Nanobody mutations against an HTH deoR-type domain-containing protein

Target, from Candidatus Paracaedibacter acanthamoebae: MPSNQIIKNKKAYYQHLAEASQYSLNITNWIIFFCHLILSVQLDTKDLVQFTLKKARFWTQYSDLLSPRQTKVIKRLFEAGKEGFVGGISAKKYMIIADCSKATATRDLALLVELGCLYQLEGGGRNTRYDLAI

Starting nanobody: QVQLVESGGGLVQAGGSLRLSCAASGSITRIIGTGWYRQAPGKQRELVAVITSRGTTDYADSVEGRSTISSDNAKNTVYLQLSSLKPEDTAVYYCNALQQGPYNPGDRVIYWGQGTQVTVSS

The predicted pose of the binder on its target:
């Protein structure tokens, strides 16, 4: 009578299936965690490489066009890394870095925006802010 | 491609004036800025003046008050008027043009002219 053998084997089959399913889930979760970790490292590396390439491209385009004062400020913006200055750079921060008057800073910032080196951040009002156009 | 031809250089006595011209031809759409630069023997090239397509101008401290940059869009020409010339203004003067790329707004192409010699004698 094959039904009794099927019933006995059925119980053992479900135990092995449950155990394999649980062990497979644990291995699957570890594999998923490890893949996410590797992807996170690769994405961070990609971001750093992309920032480095954008910096090189920027200087290839602009190194001969900027005054020493303007170059100093742009270098400081790049030194802040891919995150840049929080909230962008203002005319006051430009004055401090470049050691120049407000009139000079305002004119330099306007020129840098028109040349495509910087862009104006939204919500400026009284405290207009700028970031690298990279 | 953009071609730039400088003219108006030459020998001038100290205190004199010159007008340099930078004529642009070729594919001159999307020019966002044009500048004048100079290089004296043994020195690095330095900015003299720049003008943007919107008319914003800027000048190096060494020539501010003695120079005027202007544009004539009908002739596709940018001028640099230099006055009260000094022997230290002796250099090769170059113009350039900064063009925005046609596909990516952030792409830039820079074109340089061959230069024109300005010599200021005392």

The site is mostly helical. It includes the target's hydrophobic Y62, L65, L111 and L115, together with polar and charged residues such as Q61, D64, Q70 and E114. The nanobody meets it with all three CDR loops and part of its framework. Numbering runs sequentially along each chain and follows no antibody scheme. All structures and binding outcomes here are computed, and none is measured. Each trial mutates the best design so far and is compared with it.

Trial 1 changes G to S at position 106, in CDR3. The predicted affinity about equals that of the starting design. Both residues only graze the target's Q61, so the added hydroxyl seems to have little to do. Glycine stays.

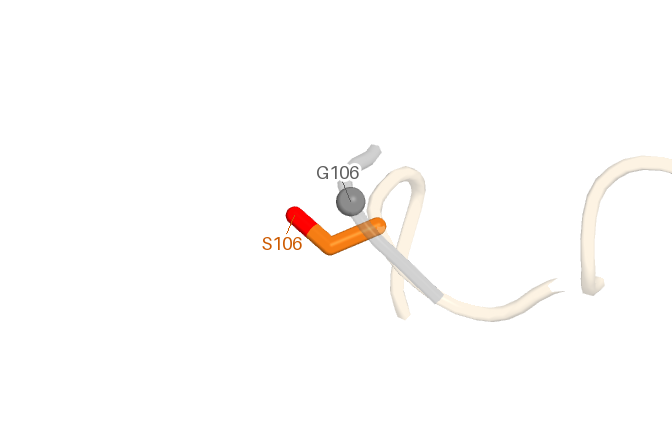
G to S at position 106, with no target residue near enough to draw; in the close-ups, old side chains are gray, new ones orange and target residues blue. Each close-up shows one of several predicted models, with close polar atoms joined by dashes; the text counts only contacts that most of the models share.

Trial 2 changes I to L at position 32, in CDR1. The prediction for complex formation is a large gain. Both side chains rest against the target's L115, but the surroundings shift. The binder's T52 gains contact with L111 and L115, and its L98 with Y62, while its Y37 loses L65 and its V50 loses L111. Leucine branches farther from the backbone than isoleucine, which may let the binder settle better onto this hydrophobic patch. L32 is carried forward.

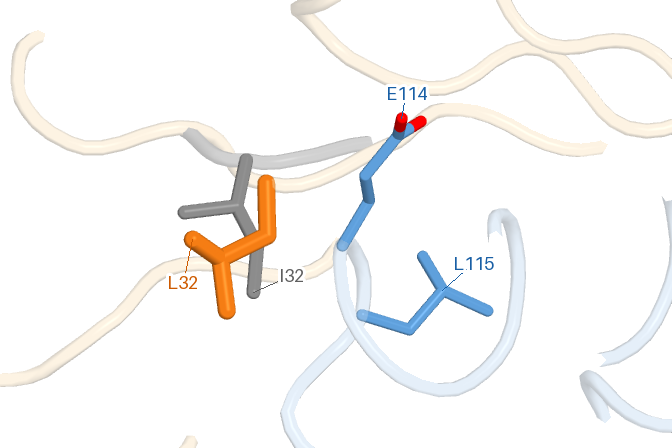
I to L at position 32, beside the target's E114 and L115.

Trial 3 changes L to M at position 98, in CDR3. Predicted engagement with the target fades sharply. Leucine lies against the target's Y62, L65 and L115, whereas the methionine variant yields no reliable pose. Methionine is also hydrophobic, so leucine's compact, branched shape may be what counts. L98 stays.

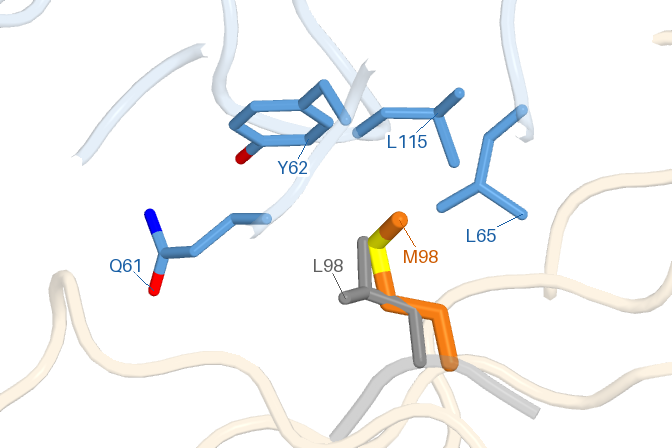
L to M at position 98, with the target's Q61, Y62, L65 and L115.

Trial 4 changes L to Q at position 32. With it, the binder is expected to grip the target far worse. No dependable complex emerges, but a polar amide is plausibly a poor replacement for leucine against the target's L115. The mutation is dropped.

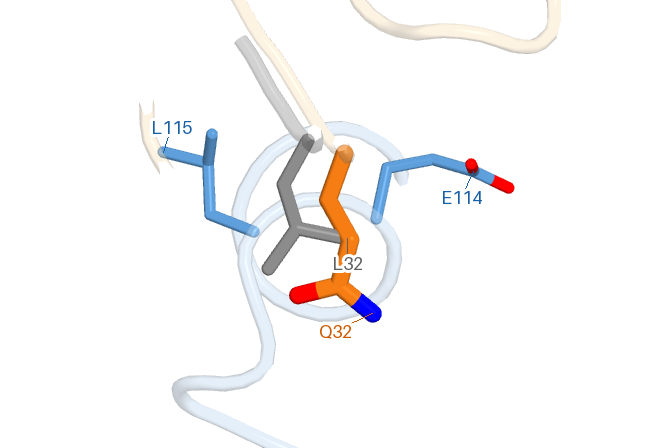
L to Q at position 32, near the target's E114 and L115.

Trial 5 changes T to A at position 57, in CDR2. Relative to the best design so far, this makes a better predicted binder. Threonine and alanine both only brush the target's R107 and L111, so the contacts do not explain the gain. A57 is kept.

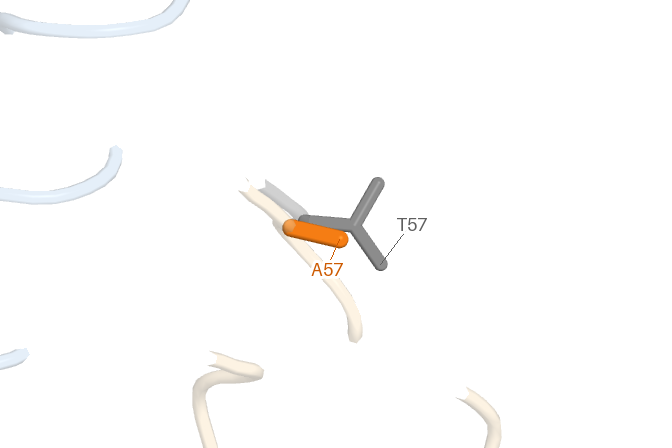
T to A at position 57, with no target residue in drawing range.

Trial 6 changes T to Y at position 52, in CDR2. The predicted affinity trails far behind that of the best design so far. Threonine nestles among the target's L111, E114 and L115 and hydrogen bonds to E114. The tyrosine variant cannot be placed with confidence, and its ring probably overfills a space suited to a small side chain. T52 stays.

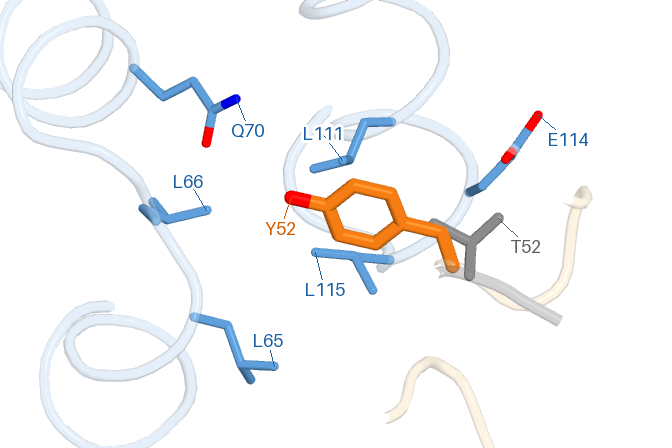
T to Y at position 52, overlaid on the earlier pose with target residues including L111, E114 and L115.

Trial 7 changes R to K at position 54 in CDR2, along with D to L at position 107 and I to M at position 110 in CDR3. The modelled result is a gain in binding. Lysine keeps arginine's positive charge and its contact with the target's E114. Position 107 trades a salt bridge with the target's R57 for a faint touch on Q61, and the binder's G106 loses a backbone hydrogen bond to Q61. M110 lies against the target's L65, which isoleucine only skimmed. That closer hydrophobic contact may help, but no mutation can be credited alone. All three are carried forward.

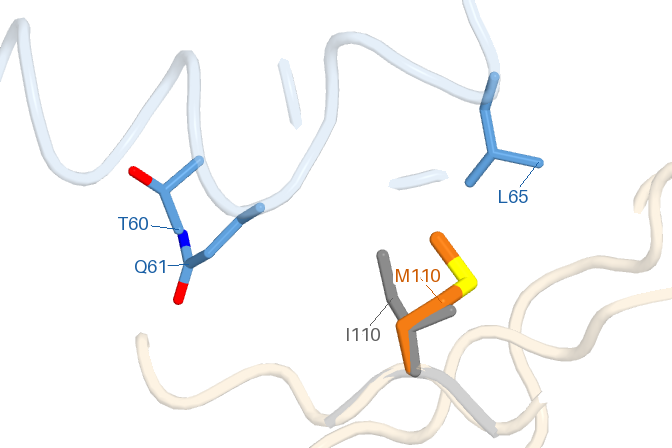
I to M at position 110, with the target's T60, Q61 and L65.

Trial 8 changes R to T at position 108, in CDR3. The variant's predicted engagement with the target weakens. Arginine lies along the target's Q61 and Y62 and hydrogen bonds to Y62, while the shorter threonine hardly reaches either. The binder's L47 gains contact with L66 and its G106 regains the bond to Q61, apparently without making up the loss. R108 stays.

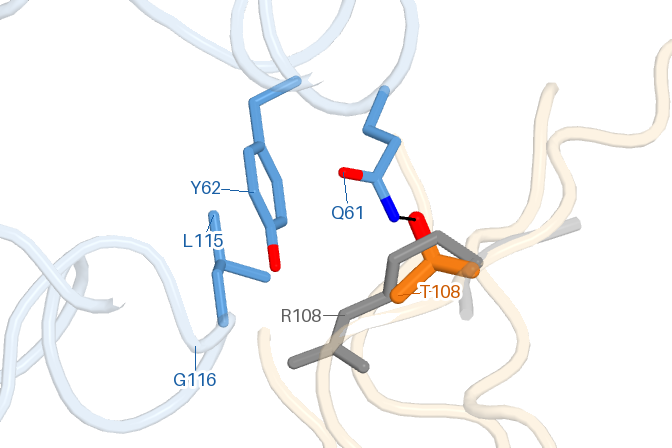
R to T at position 108, with the target's Q61, Y62, L115 and G116.

Trial 9 changes L to R at position 32. The binder is predicted to hold the target far less well. Arginine only grazes the target's E114 and L115, and the binder's V50 loses contact with L65. A nearby opposite charge seems no substitute for hydrophobic packing. Leucine stays.

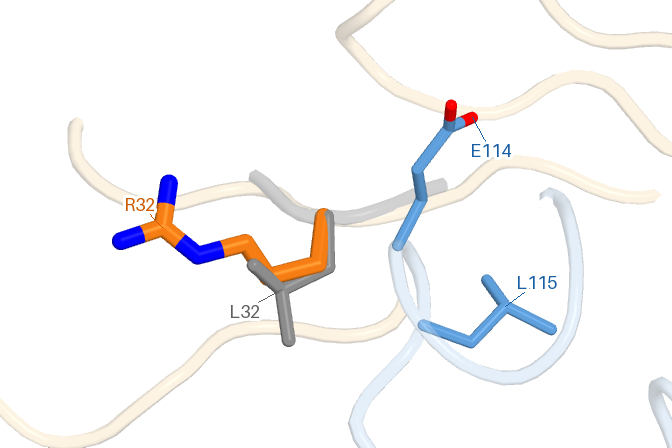
L to R at position 32, next to the target's E114 and L115.

Trial 10 changes G to N at position 33 in CDR1, with G to Y at position 106 and R to I at position 108 in CDR3. Together they make a far poorer predicted binder, with no trustworthy pose. The glycines sat at the fringes of the target's L115 and Q61, where larger residues might crowd the interface, and isoleucine cannot make arginine's hydrogen bond to Y62. The effects cannot be separated, and none of the mutations is kept.

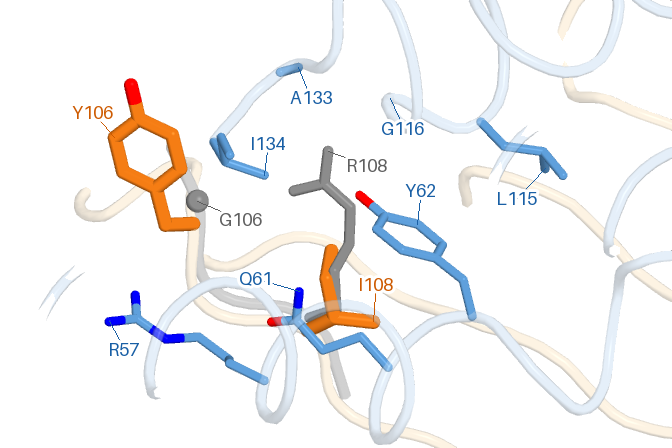
R to I at position 108 and G to Y at position 106, overlaid on the earlier pose with target residues including Q61, Y62 and L115.

Trial 11 changes L to Y at position 98. The computed affinity falls far short of that of the best design so far. Leucine fits against the target's Y62 and L65, while the tyrosine variant has no convincing placement. A large ring with a polar tip probably fits this spot badly. The mutation is dropped.

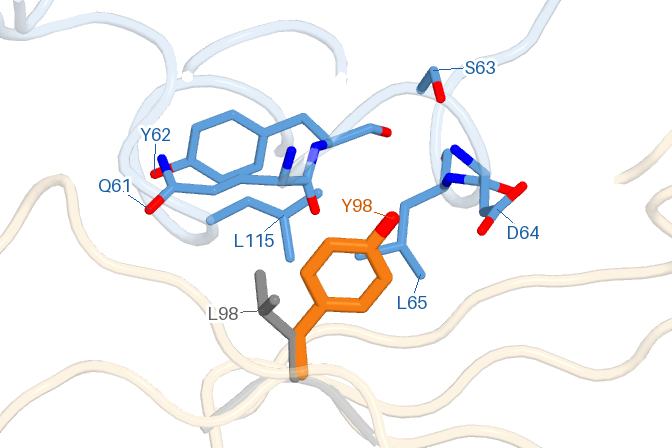
L to Y at position 98, overlaid on the earlier pose with target residues including Y62, L65 and L115.

Trial 12 changes T to I at position 34 and G to A at position 35, both in CDR1, and L to F at position 98. The predicted effect on complex formation is a large loss. Position 34 gives up its light touch on the target's L65, while position 35 keeps its own. F98 retains Y62 and L65 and adds L115, and the binder's G106 bonds to Q61, but its V50 loses L65 and its W112 loses D64. The added bulk may displace the binder, though no single mutation can be blamed. All are dropped.

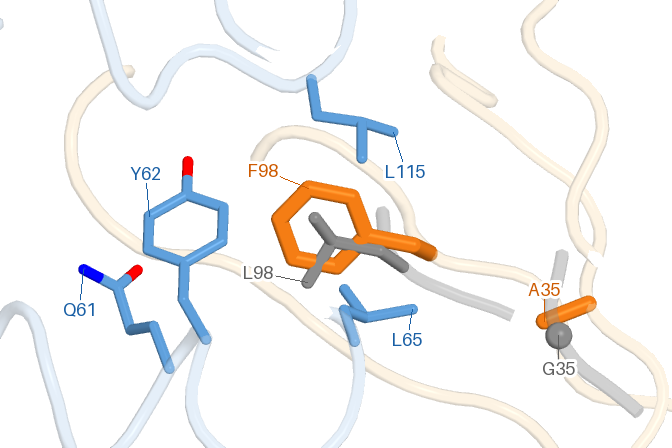
L to F at position 98 and G to A at position 35, with the target's Q61, Y62, L65 and L115.

Trial 13 changes R to G at position 108. Engagement with the target is expected to fade. Glycine makes a backbone hydrogen bond to the target's Q61, but arginine's packing and its bond to Y62 disappear. As with threonine, the missing reach is the likely cost. R108 stays.

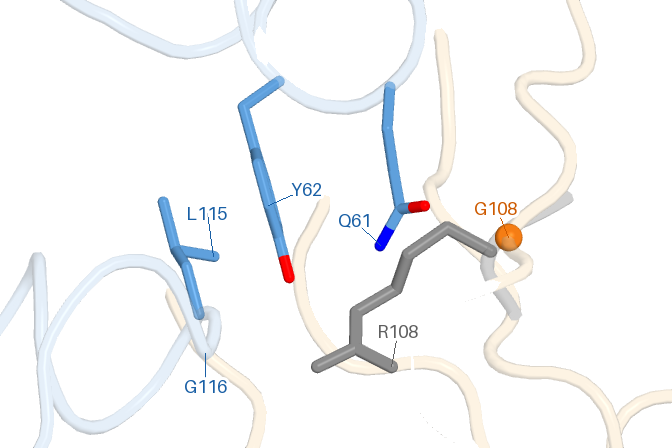
R to G at position 108, with the target's Q61, Y62, L115 and G116.

Trial 14 changes G to A at position 33, G to L at position 35 and T to D at position 52. The binder's modelled grip is far worse, and its pose is uncertain. Side chains now appear where glycines skirted the target's L115 and L65, and aspartate brings a negative charge to the position that bonded with E114. Crowding, repulsion or both may be responsible. None is kept.

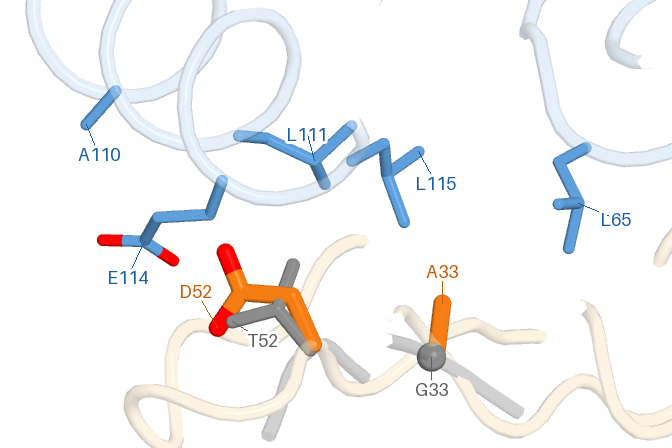
T to D at position 52 and G to A at position 33, overlaid on the earlier pose with target residues including L111, E114 and L115.

Trial 15 again changes L to M at position 98, now in the design carrying A57, K54, L107 and M110. This makes a far poorer predicted binder. Here a pose does emerge, with methionine touching the target's Y62, L65 and L115, while the binder's V50 loses L65. Reaching an extra residue apparently matters less than leucine's fit. L98 stays.

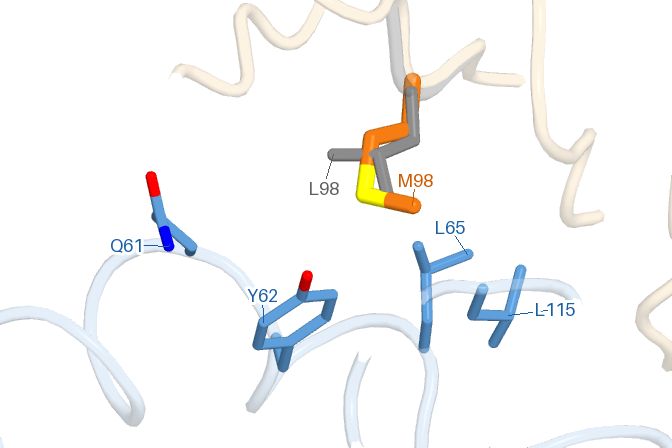
L to M at position 98, among the target's Q61, Y62, L65 and L115.

Trial 16 changes K to N at position 54. The predicted affinity trails that of the best design so far. Asparagine still contacts the target's E114, and the binder's N96 gains a hydrogen bond to the backbone of D64. Losing the positive charge beside the glutamate is a plausible cause. K54 stays.

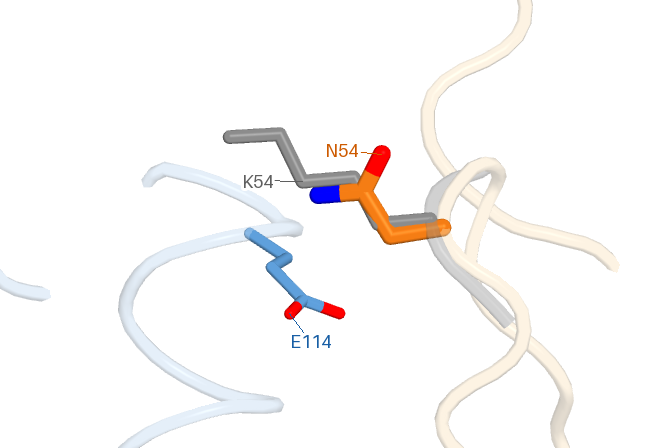
K to N at position 54, beside the target's E114.

Trial 17 changes L to E at position 32. The computed outcome is a large loss of binding. Glutamate makes only glancing contact with the target's E114 and L115, although the binder's L107 gains contact with the target's R57. Repulsion from E114 may contribute, but glutamine and arginine also fare badly, which points to lost hydrophobic packing. Leucine stays.

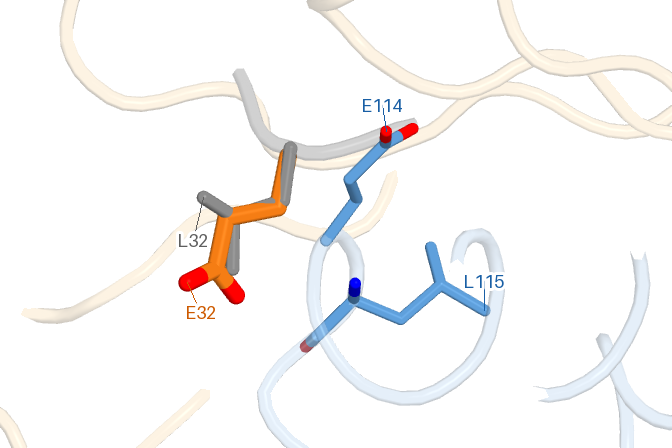
L to E at position 32, near the target's E114 and L115.

Trial 18 changes L to P at position 98. Predicted engagement drops steeply. Proline keeps the target's L65 but exchanges Y62 for Q61. The binder's R108 loses its hydrogen bond to Y62, and its M110 takes up contact with D64 as its W112 loses it. The short, rigid ring probably leaves the space underfilled and may reshape CDR3. The mutation is dropped.

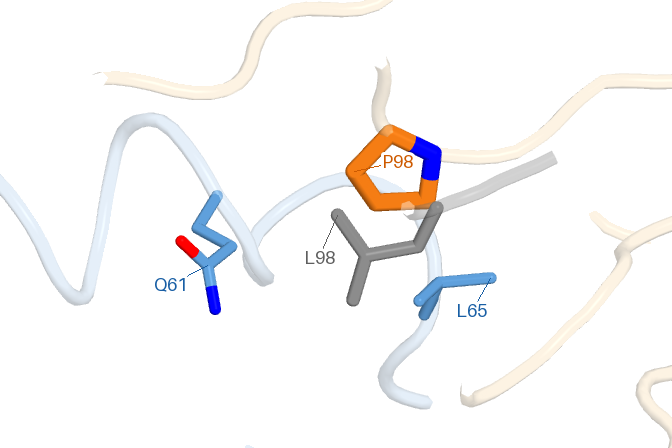
L to P at position 98, with the earlier binder overlaid on the new pose beside the target's Q61 and L65.

The best design overall comes from trial 7. It carries L32, K54, A57, L107 and M110, has a confidently modelled interface, and is predicted to bind far better than the starting nanobody.

Final nanobody: QVQLVESGGGLVQAGGSLRLSCAASGSITRILGTGWYRQAPGKQRELVAVITSKGTADYADSVEGRSTISSDNAKNTVYLQLSSLKPEDTAVYYCNALQQGPYNPGLRVMYWGQGTQVTVSS

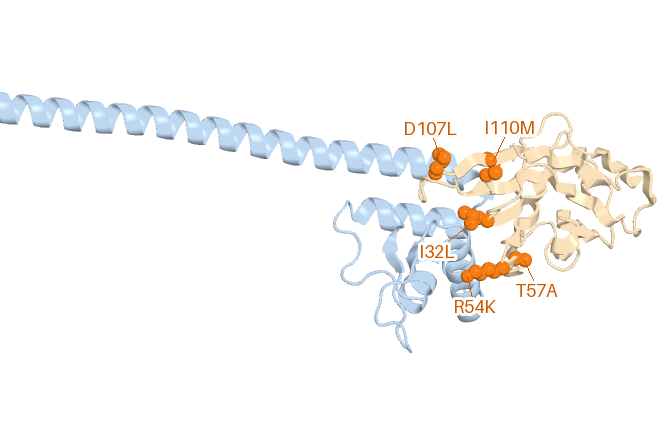
The whole final complex, with the target pale blue, the binder pale orange and side chains that differ from the start as orange spheres.

Against this target, the predictions favor closely fitted hydrophobic side chains: leucine at binder position 32 against the target's L115, and leucine at 98 against Y62 and L65. The binder's V50 and M110 also cover L65. Around the target's E114, they favor a small hydrogen bonding threonine at 52, supported by T56, and a positive charge at 54. Position 108 favors arginine, which is long enough to lie along Q61 and bond to Y62. Alanine is preferred to threonine at 57, for reasons that remain unclear. The binder's Y37 and W112 meet the target's D64, and its D58 pairs with R69 and Q70, though none of these is varied.

The predictions argue against polar or charged residues at 32, methionine, tyrosine or proline at 98, a bulky ring at 52, asparagine at 54 and short residues at 108. Phenylalanine at 98, aspartate at 52 and replacements for the glycines at 33 and 35 also look risky, but that evidence comes only from combined mutations.